# Tuning a minibinder against an adenosylcobalamin biosynthesis protein

The target is the bifunctional adenosylcobalamin biosynthesis protein from Acetobacteraceae.

Target sequence: MIHFILGGAKSGKSHYAETQLIPYPQPWIYLATGRAWDDEMKKKIKDHQCRRGKGWVTIEEPIEMANYLSKTTETPILIDCLTLWLTNLMMDNRNIQDEIQKLVACLQSYQGDVFIVSNEVGQGIVPADFMARKFRNHAGNLHQEIAKIADKFTFIIAGYPVQLKG

The site combines a largely hydrophobic patch with a neighbouring polar, charged region. The binder, a 76-residue minibinder with three helices, lays its first helix across both.

Starting binder: MSLEQKQERAIMALLNLKLQVEEYMEDEPDEVLESYVAQLEEVMAGFDGDVEKTEAERESLFDRIIEIIEKLEAAQ

Folding the sequences together gives this model.
């Protein structure tokens, strides 16, 4: 089962996603795509992991999520988040479409339950910078591909879930 | 590495850093990190297309981005 959870900044999307795994038997995998830039960020990330509490196993995989999924078969996984994953891919000059298709294939083959968090990047004014627009186009394509394969799709508005699919 | 490639990486690094800081601050507001986010947003606004920029002006703006990133990396 795949549950896609989308929300804006400060929407409570990560908290909502975490609560969805609580009914499952422990352990729960938190698949983190964020990368630490310095020692202060490493400390803050570690403190955040500690607050997540018992039963969570944190795996840091900024880029190779599909490889991790292919080696794990039944444990409930929370992926947090696709937006950071996409920036990591673009910084490393990866083929974005190939990476999206690889992730989609791995998600469809994964036998456990997966909860996927991403940021709504909005459809505001076309940005002046080509790279910012390129990012938004890739994010839109990624979110559409994930929503297509998801069994459940939830949008979080100010802490309130809106079920869009499933 | 070309100037365009440097620019792409710098913008993505800024966006990546901004997104991570905003997510972290969702749980624990931090005035120092808020100041860095404001600086990152100001630099990103400089890439707005409402003013044509020369290649030298764009390179100077990206050098400022790299400087901000290195400054954040040095802070512990």

The target's patch includes W37, M41, L84, T87, M90, M91, M131 and F135, while its polar region includes K10, K13, E18, K44, H48, R51 and D80. All structures and outcomes here come from computing and comparing models, not from measurement. Each round makes two swaps in the current lead, which at first is the starting binder.

## Round 1: A13G and L15R

Binder A13 rests against target W37 and M91, and binder L15 against target T87 and F135. With both replaced, the modelled interaction gets weaker, and the swaps are dropped.

No reliable pose emerges. Glycine tends to loosen a helix, and arginine brings charge to a mostly nonpolar surface, so either could be responsible.

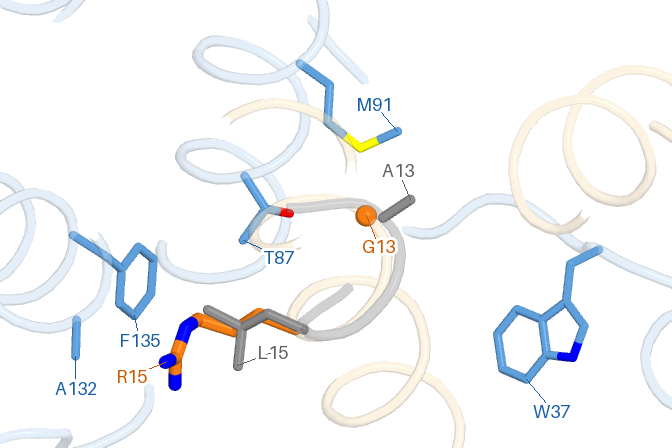
L15R and A13G, with old side chains in gray, new ones in orange, and target W37, T87, M91 and F135 in blue. Each close-up shows one of several predicted models, with close polar atoms joined by dashes; the text goes by what most predictions agree on, which may be fewer bonds.

## Round 2: E26T and E73R

Binder E26, late in helix 1, touches target K10 and hydrogen-bonds to its backbone. Binder E73, in helix 3, only grazes target W37 and D38. Predicted affinity is about the same, so the current lead stays.

Binder T26 finds no steady partner, while R73 lies against target W37 but near the like charge of R35. Small gains and losses may cancel.

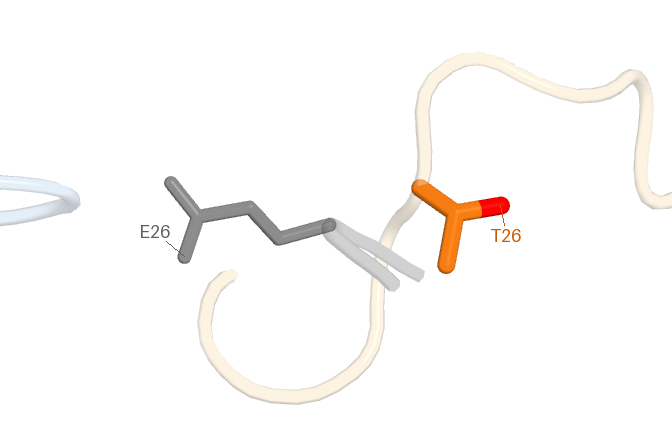
E26T, with the old binder laid onto the new pose and no target residue close enough to draw.

## Round 3: G49V and E73I

Binder G49, in a loop, brushes target A128, and E73 has only its faint contact with target W37 and D38. The variant comes out roughly level in the prediction and is not kept.

Neither new side chain holds a contact, and the binder's loop loses its packing against target A128 and D129. These contacts seem to matter little here.

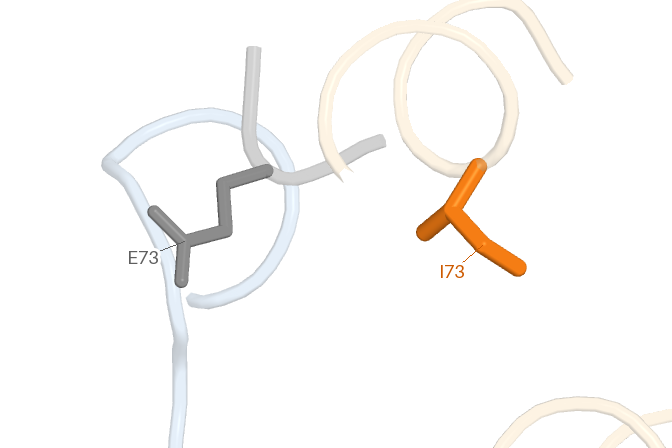
E73I, with the old binder laid onto the new pose and no target residue within drawing range.

## Round 4: E26R and D27L

At the end of the binder's first helix, E26 bonds to the backbone of target K10, and D27 to target H48. The pair of swaps is predicted to destabilize the complex and is discarded.

The pose is too uncertain to give contacts. Removing two acids and adding an arginine may be unfavorable so near target K10 and R51.

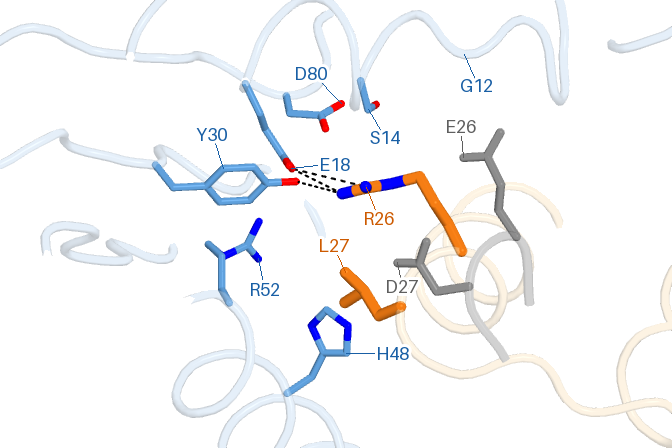
E26R and D27L with target S14, E18, H48, R52 and D80.

## Round 5: Q20E and L33E

Binder Q20 fits against target G34, M41 and L84 and hydrogen-bonds to the backbone of R35. In helix 2, binder L33 leans on target K44. Predicted affinity is lower after the swaps, and the current lead stands.

The variant cannot be placed with confidence. Glutamate lacks glutamine's hydrogen-bond donor and is costly to bury, which could explain the result, though the lost leucine may contribute.

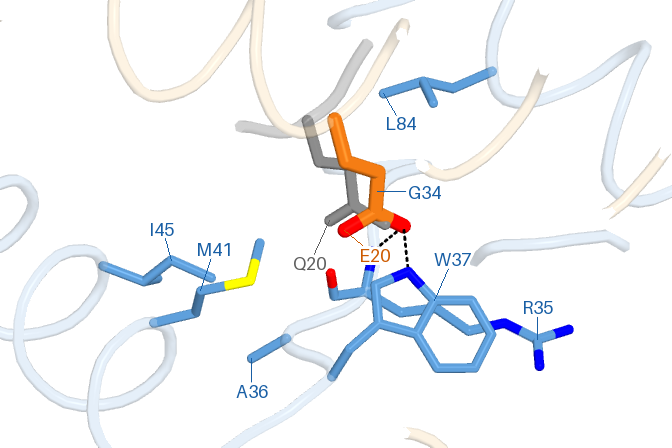
Q20E with target G34, R35, W37, M41 and L84.

## Round 6: I11W and D30Q

Binder I11 touches target M131, and the binder's loop residue D30 forms a salt bridge with target K44. The modelled interaction is essentially unchanged, and neither swap is carried forward.

Binder W11 covers target M131 and A132, and Q30 hydrogen-bonds to target K10. Links to target H48 and R51 disappear, perhaps offsetting the wider packing.

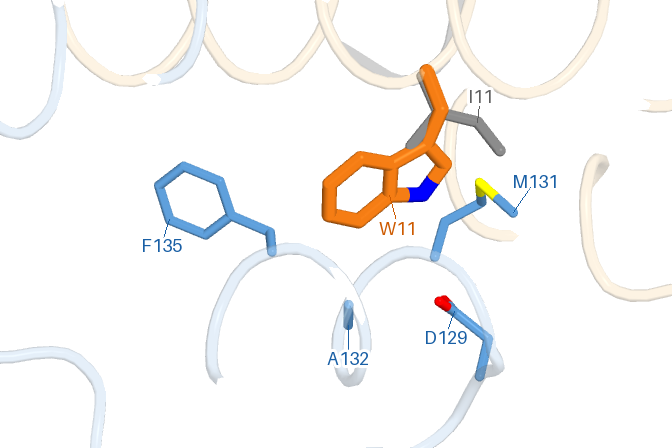
I11W with target D129, M131, A132 and F135.

## Round 7: E73I and A75I

Near the binder's C-terminus, E73 skims target W37 and D38, and A75 skims target D38. The prediction puts the variant about even with the current lead, which is retained.

The pose is unreliable, so contacts cannot explain this. As in round 3, extra hydrophobic bulk at this end shows no apparent benefit.

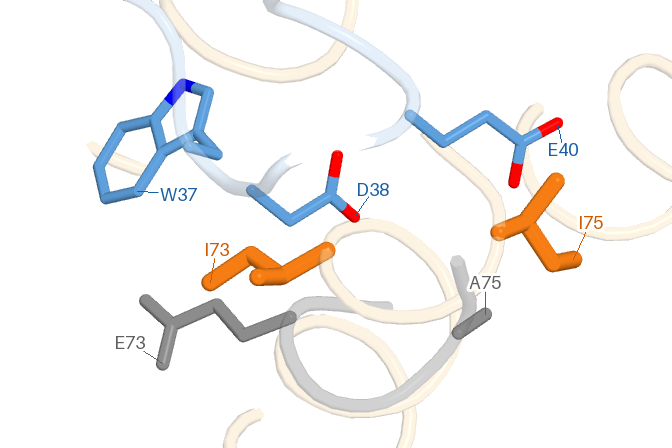
E73I and A75I laid onto the earlier design's pose, with target W37, D38 and E40.

## Round 8: L17M and L33I

Binder L17 sits against target W37 and M41, and binder L33 against target K44. These conservative swaps are expected to leave affinity much as it is, and they are not adopted.

Binder M17 only grazes target W37, and I33 has no steady contact. Binder Y24 and M25 now meet target M41, which may compensate.

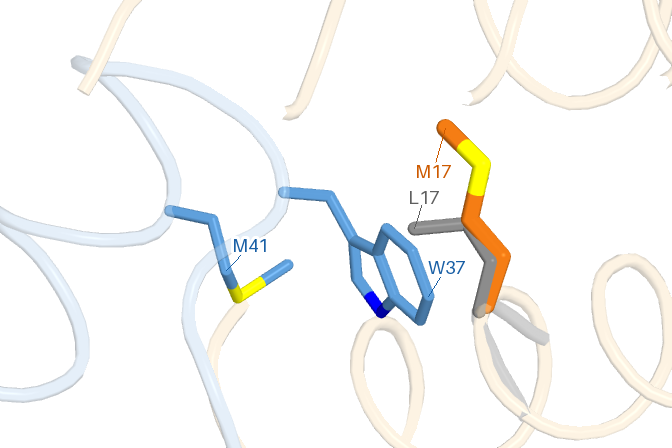
L17M with target W37 and M41.

## Round 9: I11F and E23Q

Binder I11 touches target M131, while binder E23 sits close to another acid, target D80. The variant comes out ahead in the prediction and becomes the current lead.

Binder F11 spreads over target D129, M131 and A132, and Q23 hydrogen-bonds to target D80. Turning a repulsion into a hydrogen bond with a side chain of similar size is a plausible gain. The ring may help too, although the variant with tryptophan there was level in round 6, and the two swaps are not tested separately.

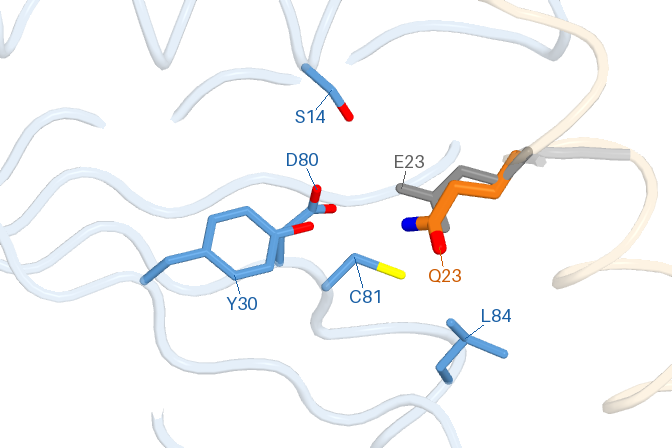
E23Q with target S14, Y30, D80, C81 and L84.

## Round 10: M12F and L17I

Binder M12 nestles among target M90, M91, M131 and F135. In the current lead, L17 makes only glancing contact with target W37 and M41. The modelled interaction gets stronger, and both swaps are carried forward.

Binder F12 keeps the methionine's partners, while I17 settles against target W37 and M41. A rigid ring probably suits this methionine-rich surface, and isoleucine's branch near the backbone may fill space that leucine leaves open.

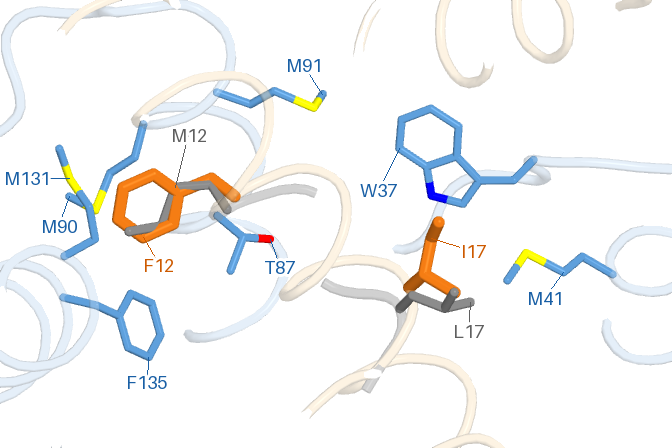
M12F and L17I with target W37, M41, M90, M91, M131 and F135.

## Round 11: L15E and Q23E

Binder L15 lies on target T87 and F135, and Q23 holds its hydrogen bond to target D80. Making both acidic is expected to reduce affinity, so the current lead is unchanged.

Binder E15 hardly reaches the leucine's partners. Binder E23 bonds to target Y30 but again faces the charge of target D80. Lost packing and renewed repulsion are both likely costs, consistent with rounds 1 and 9.

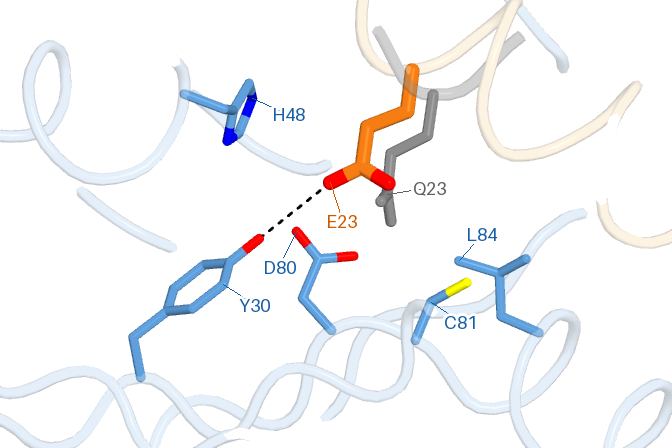
Q23E with target Y30, H48, D80 and L84.

## Round 12: F12I and I17L

Binder F12 contacts target M90, M91, M131 and F135, and I17 contacts target W37 and M41. This variant falls behind in the prediction and is set aside.

Binder I12 reaches target T87, M90 and M91 but misses M131 and F135, while L17 just brushes target W37. Both positions stay hydrophobic, which suggests that shape matters as well.

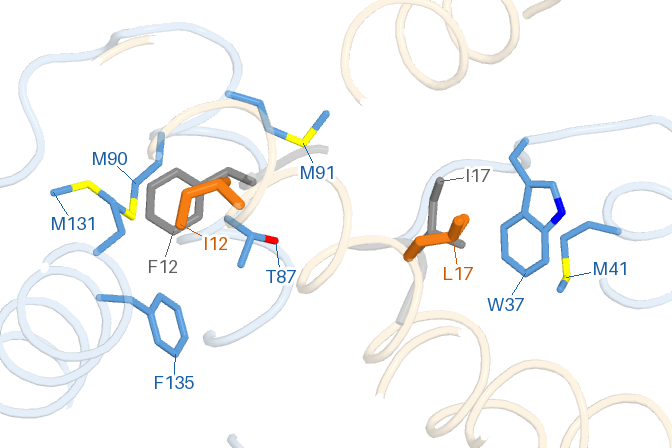
F12I and I17L with target W37, M41, T87, M90, M91, M131 and F135.

## Round 13: E8D and F12Q

Binder E8 touches target M131 and forms a salt bridge with target K134. One helical turn along, F12 sits among the target's methionines and F135. Predicted affinity is far lower, and both swaps are rejected.

There is no dependable pose to inspect. Glutamine is probably too polar for the patch, and aspartate may be too short to keep the salt bridge.

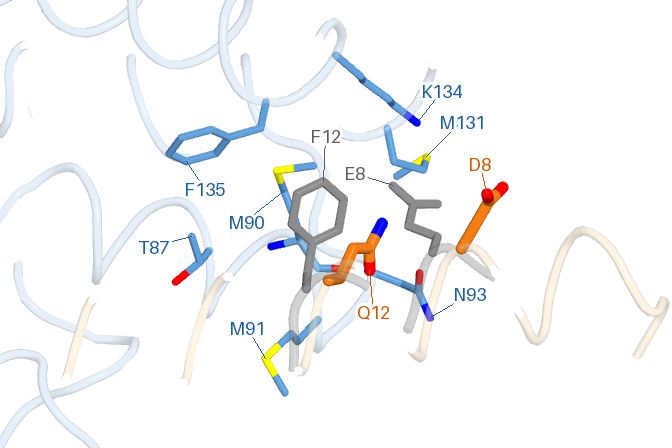
F12Q and E8D with target M90, M91, M131, K134 and F135.

## Round 14: F11R and E26N

In the current lead, F11 covers target M131 and A132, and E26 touches target K10 and pairs with target K13. The swaps weaken the modelled interaction and are not kept.

The pose shifts. Binder R11 gains a salt bridge to target D129, but N26 has no steady partner. Binder E8 also loses target K134, and L15 loses target T87. The new charge pair apparently cannot repay these losses.

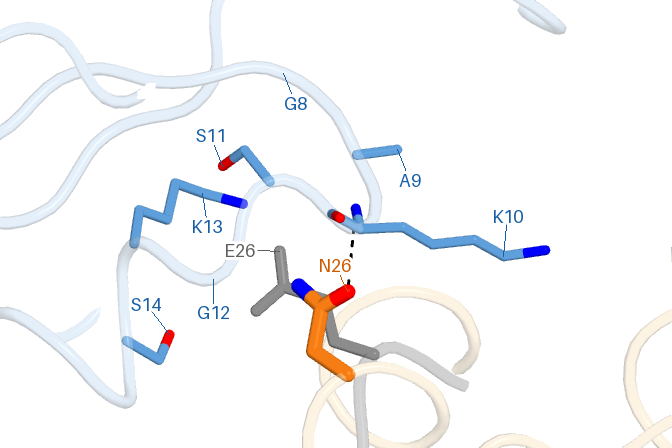
E26N with target A9, K10, K13 and S14.

## Round 15: F12I and Q23E

Binder F12 occupies the target's methionine cluster, and Q23 bonds to target D80. Replacing them is predicted to destabilize the complex, so the current lead holds.

Binder I12 reaches target F135 this time but still misses M131. Binder E23 again bonds to target Y30 beside the like charge of D80, and binder N16 loses its hydrogen bond to target W37. The echoes of rounds 11 and 12 suggest that both swaps carry a cost, though neither is isolated.

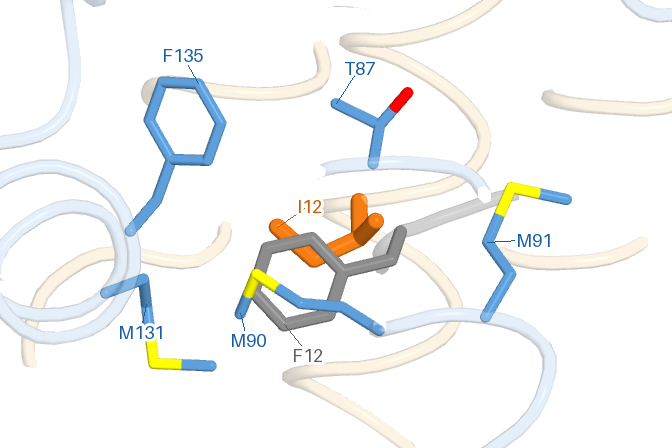
F12I with target T87, M90, M91, M131 and F135.

## Round 16: D27K and E28Q

Binder D27 forms a salt bridge with target R51, which binder E28, in the following loop, scarcely reaches. The variant comes out far ahead in the prediction and takes over as the current lead.

The pose shifts, and binder K27 pairs with target E18 despite the nearby positive charge of target R52. Binder Q28 has no steady contact. At the other end of helix 1, Q5 meets target N93 and R9 meets target M91, which binder F12 releases. The gain may owe as much to this repositioning as to the new salt bridge.

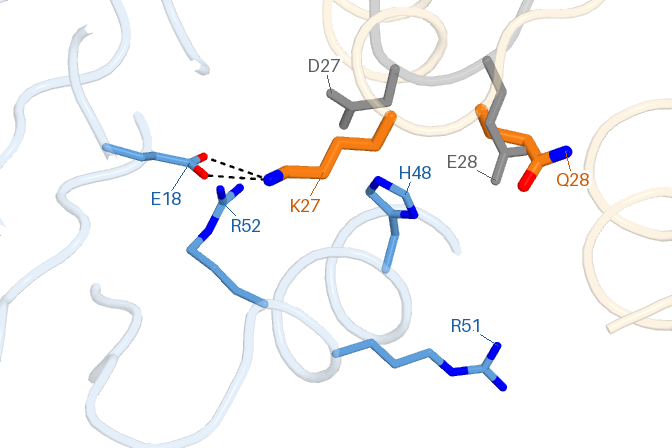
D27K and E28Q with target E18, H48, R51 and R52.

## Round 17: E22V and E34D

Binder E22 lightly touches target A9, and E34, in helix 2, forms a salt bridge with target K10. The modelled interaction gets much weaker, and the swaps are dropped.

Binder V22 only grazes target A9 and I125, and D34 loses the salt bridge. The pose moves again, undoing the new packing of binder Q5 and R9. Glutamate's extra length may help anchor the previous pose, but an effect of the valine cannot be excluded.

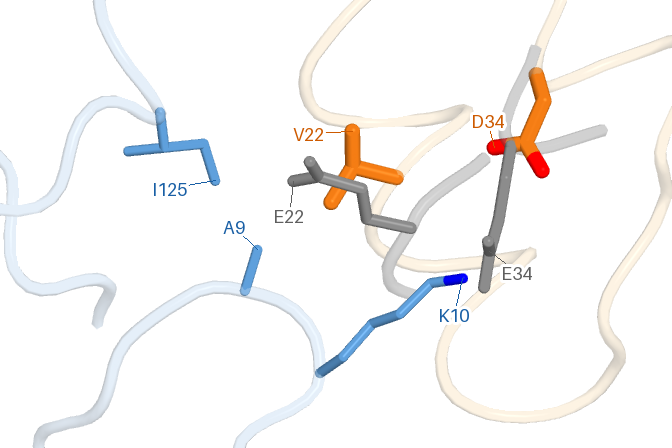
E34D and E22V with target A9, K10 and I125.

## The resulting design

The best design is the one from round 16. It carries I11F, M12F, L17I, E23Q, D27K and E28Q, and its predicted affinity is far higher than the starting binder's, with a confidently modelled interface.

Final binder: MSLEQKQERAFFALLNIKLQVEQYMEKQPDEVLESYVAQLEEVMAGFDGDVEKTEAERESLFDRIIEIIEKLEAAQ

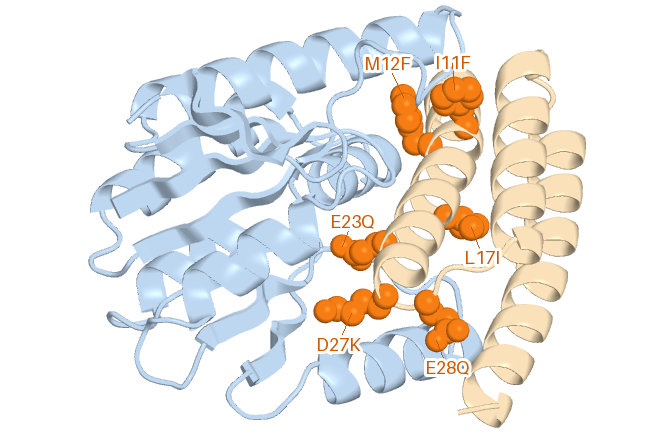
The whole final complex, with the target in pale blue, the binder in pale orange and the side chains that differ from the start as orange spheres.

## What the predictions favor

Helix 1 of the binder carries most of the interface. Because swaps come in pairs, preferences at single positions are inferences.

Over the hydrophobic patch, the predictions favor well-fitted nonpolar side chains: F11 on target M131, F12 on target M90, M131 and F135, L15 on target T87 and F135, and A13 and I17 on target W37. Among them, binder N16, which is never varied, hydrogen-bonds to target W37, T87 and N88, and binder Q20 bonds to the backbone of target R35.

Around the patch, they favor matching each local charge. That means a neutral amide at binder position 23 for target D80, and lysine at 27 for target E18, with a neutral neighbour at 28. Glutamates at binder positions 8, 26 and 34 reach target K134, K13 and K10, respectively.

The changes to avoid are those found in variants predicted to bind less well: charge at binder position 15, acids at 20 or 23, isoleucine or glutamine at 12, arginine at 11 or 26, glycine at 13, and shorter acids at 8 or 34. Variants altered at 49, 73 and 75 make little difference in the starting binder. In the final pose, however, helix 3 lies against the target and binder E73 pairs with target R51, so that tolerance may not carry over.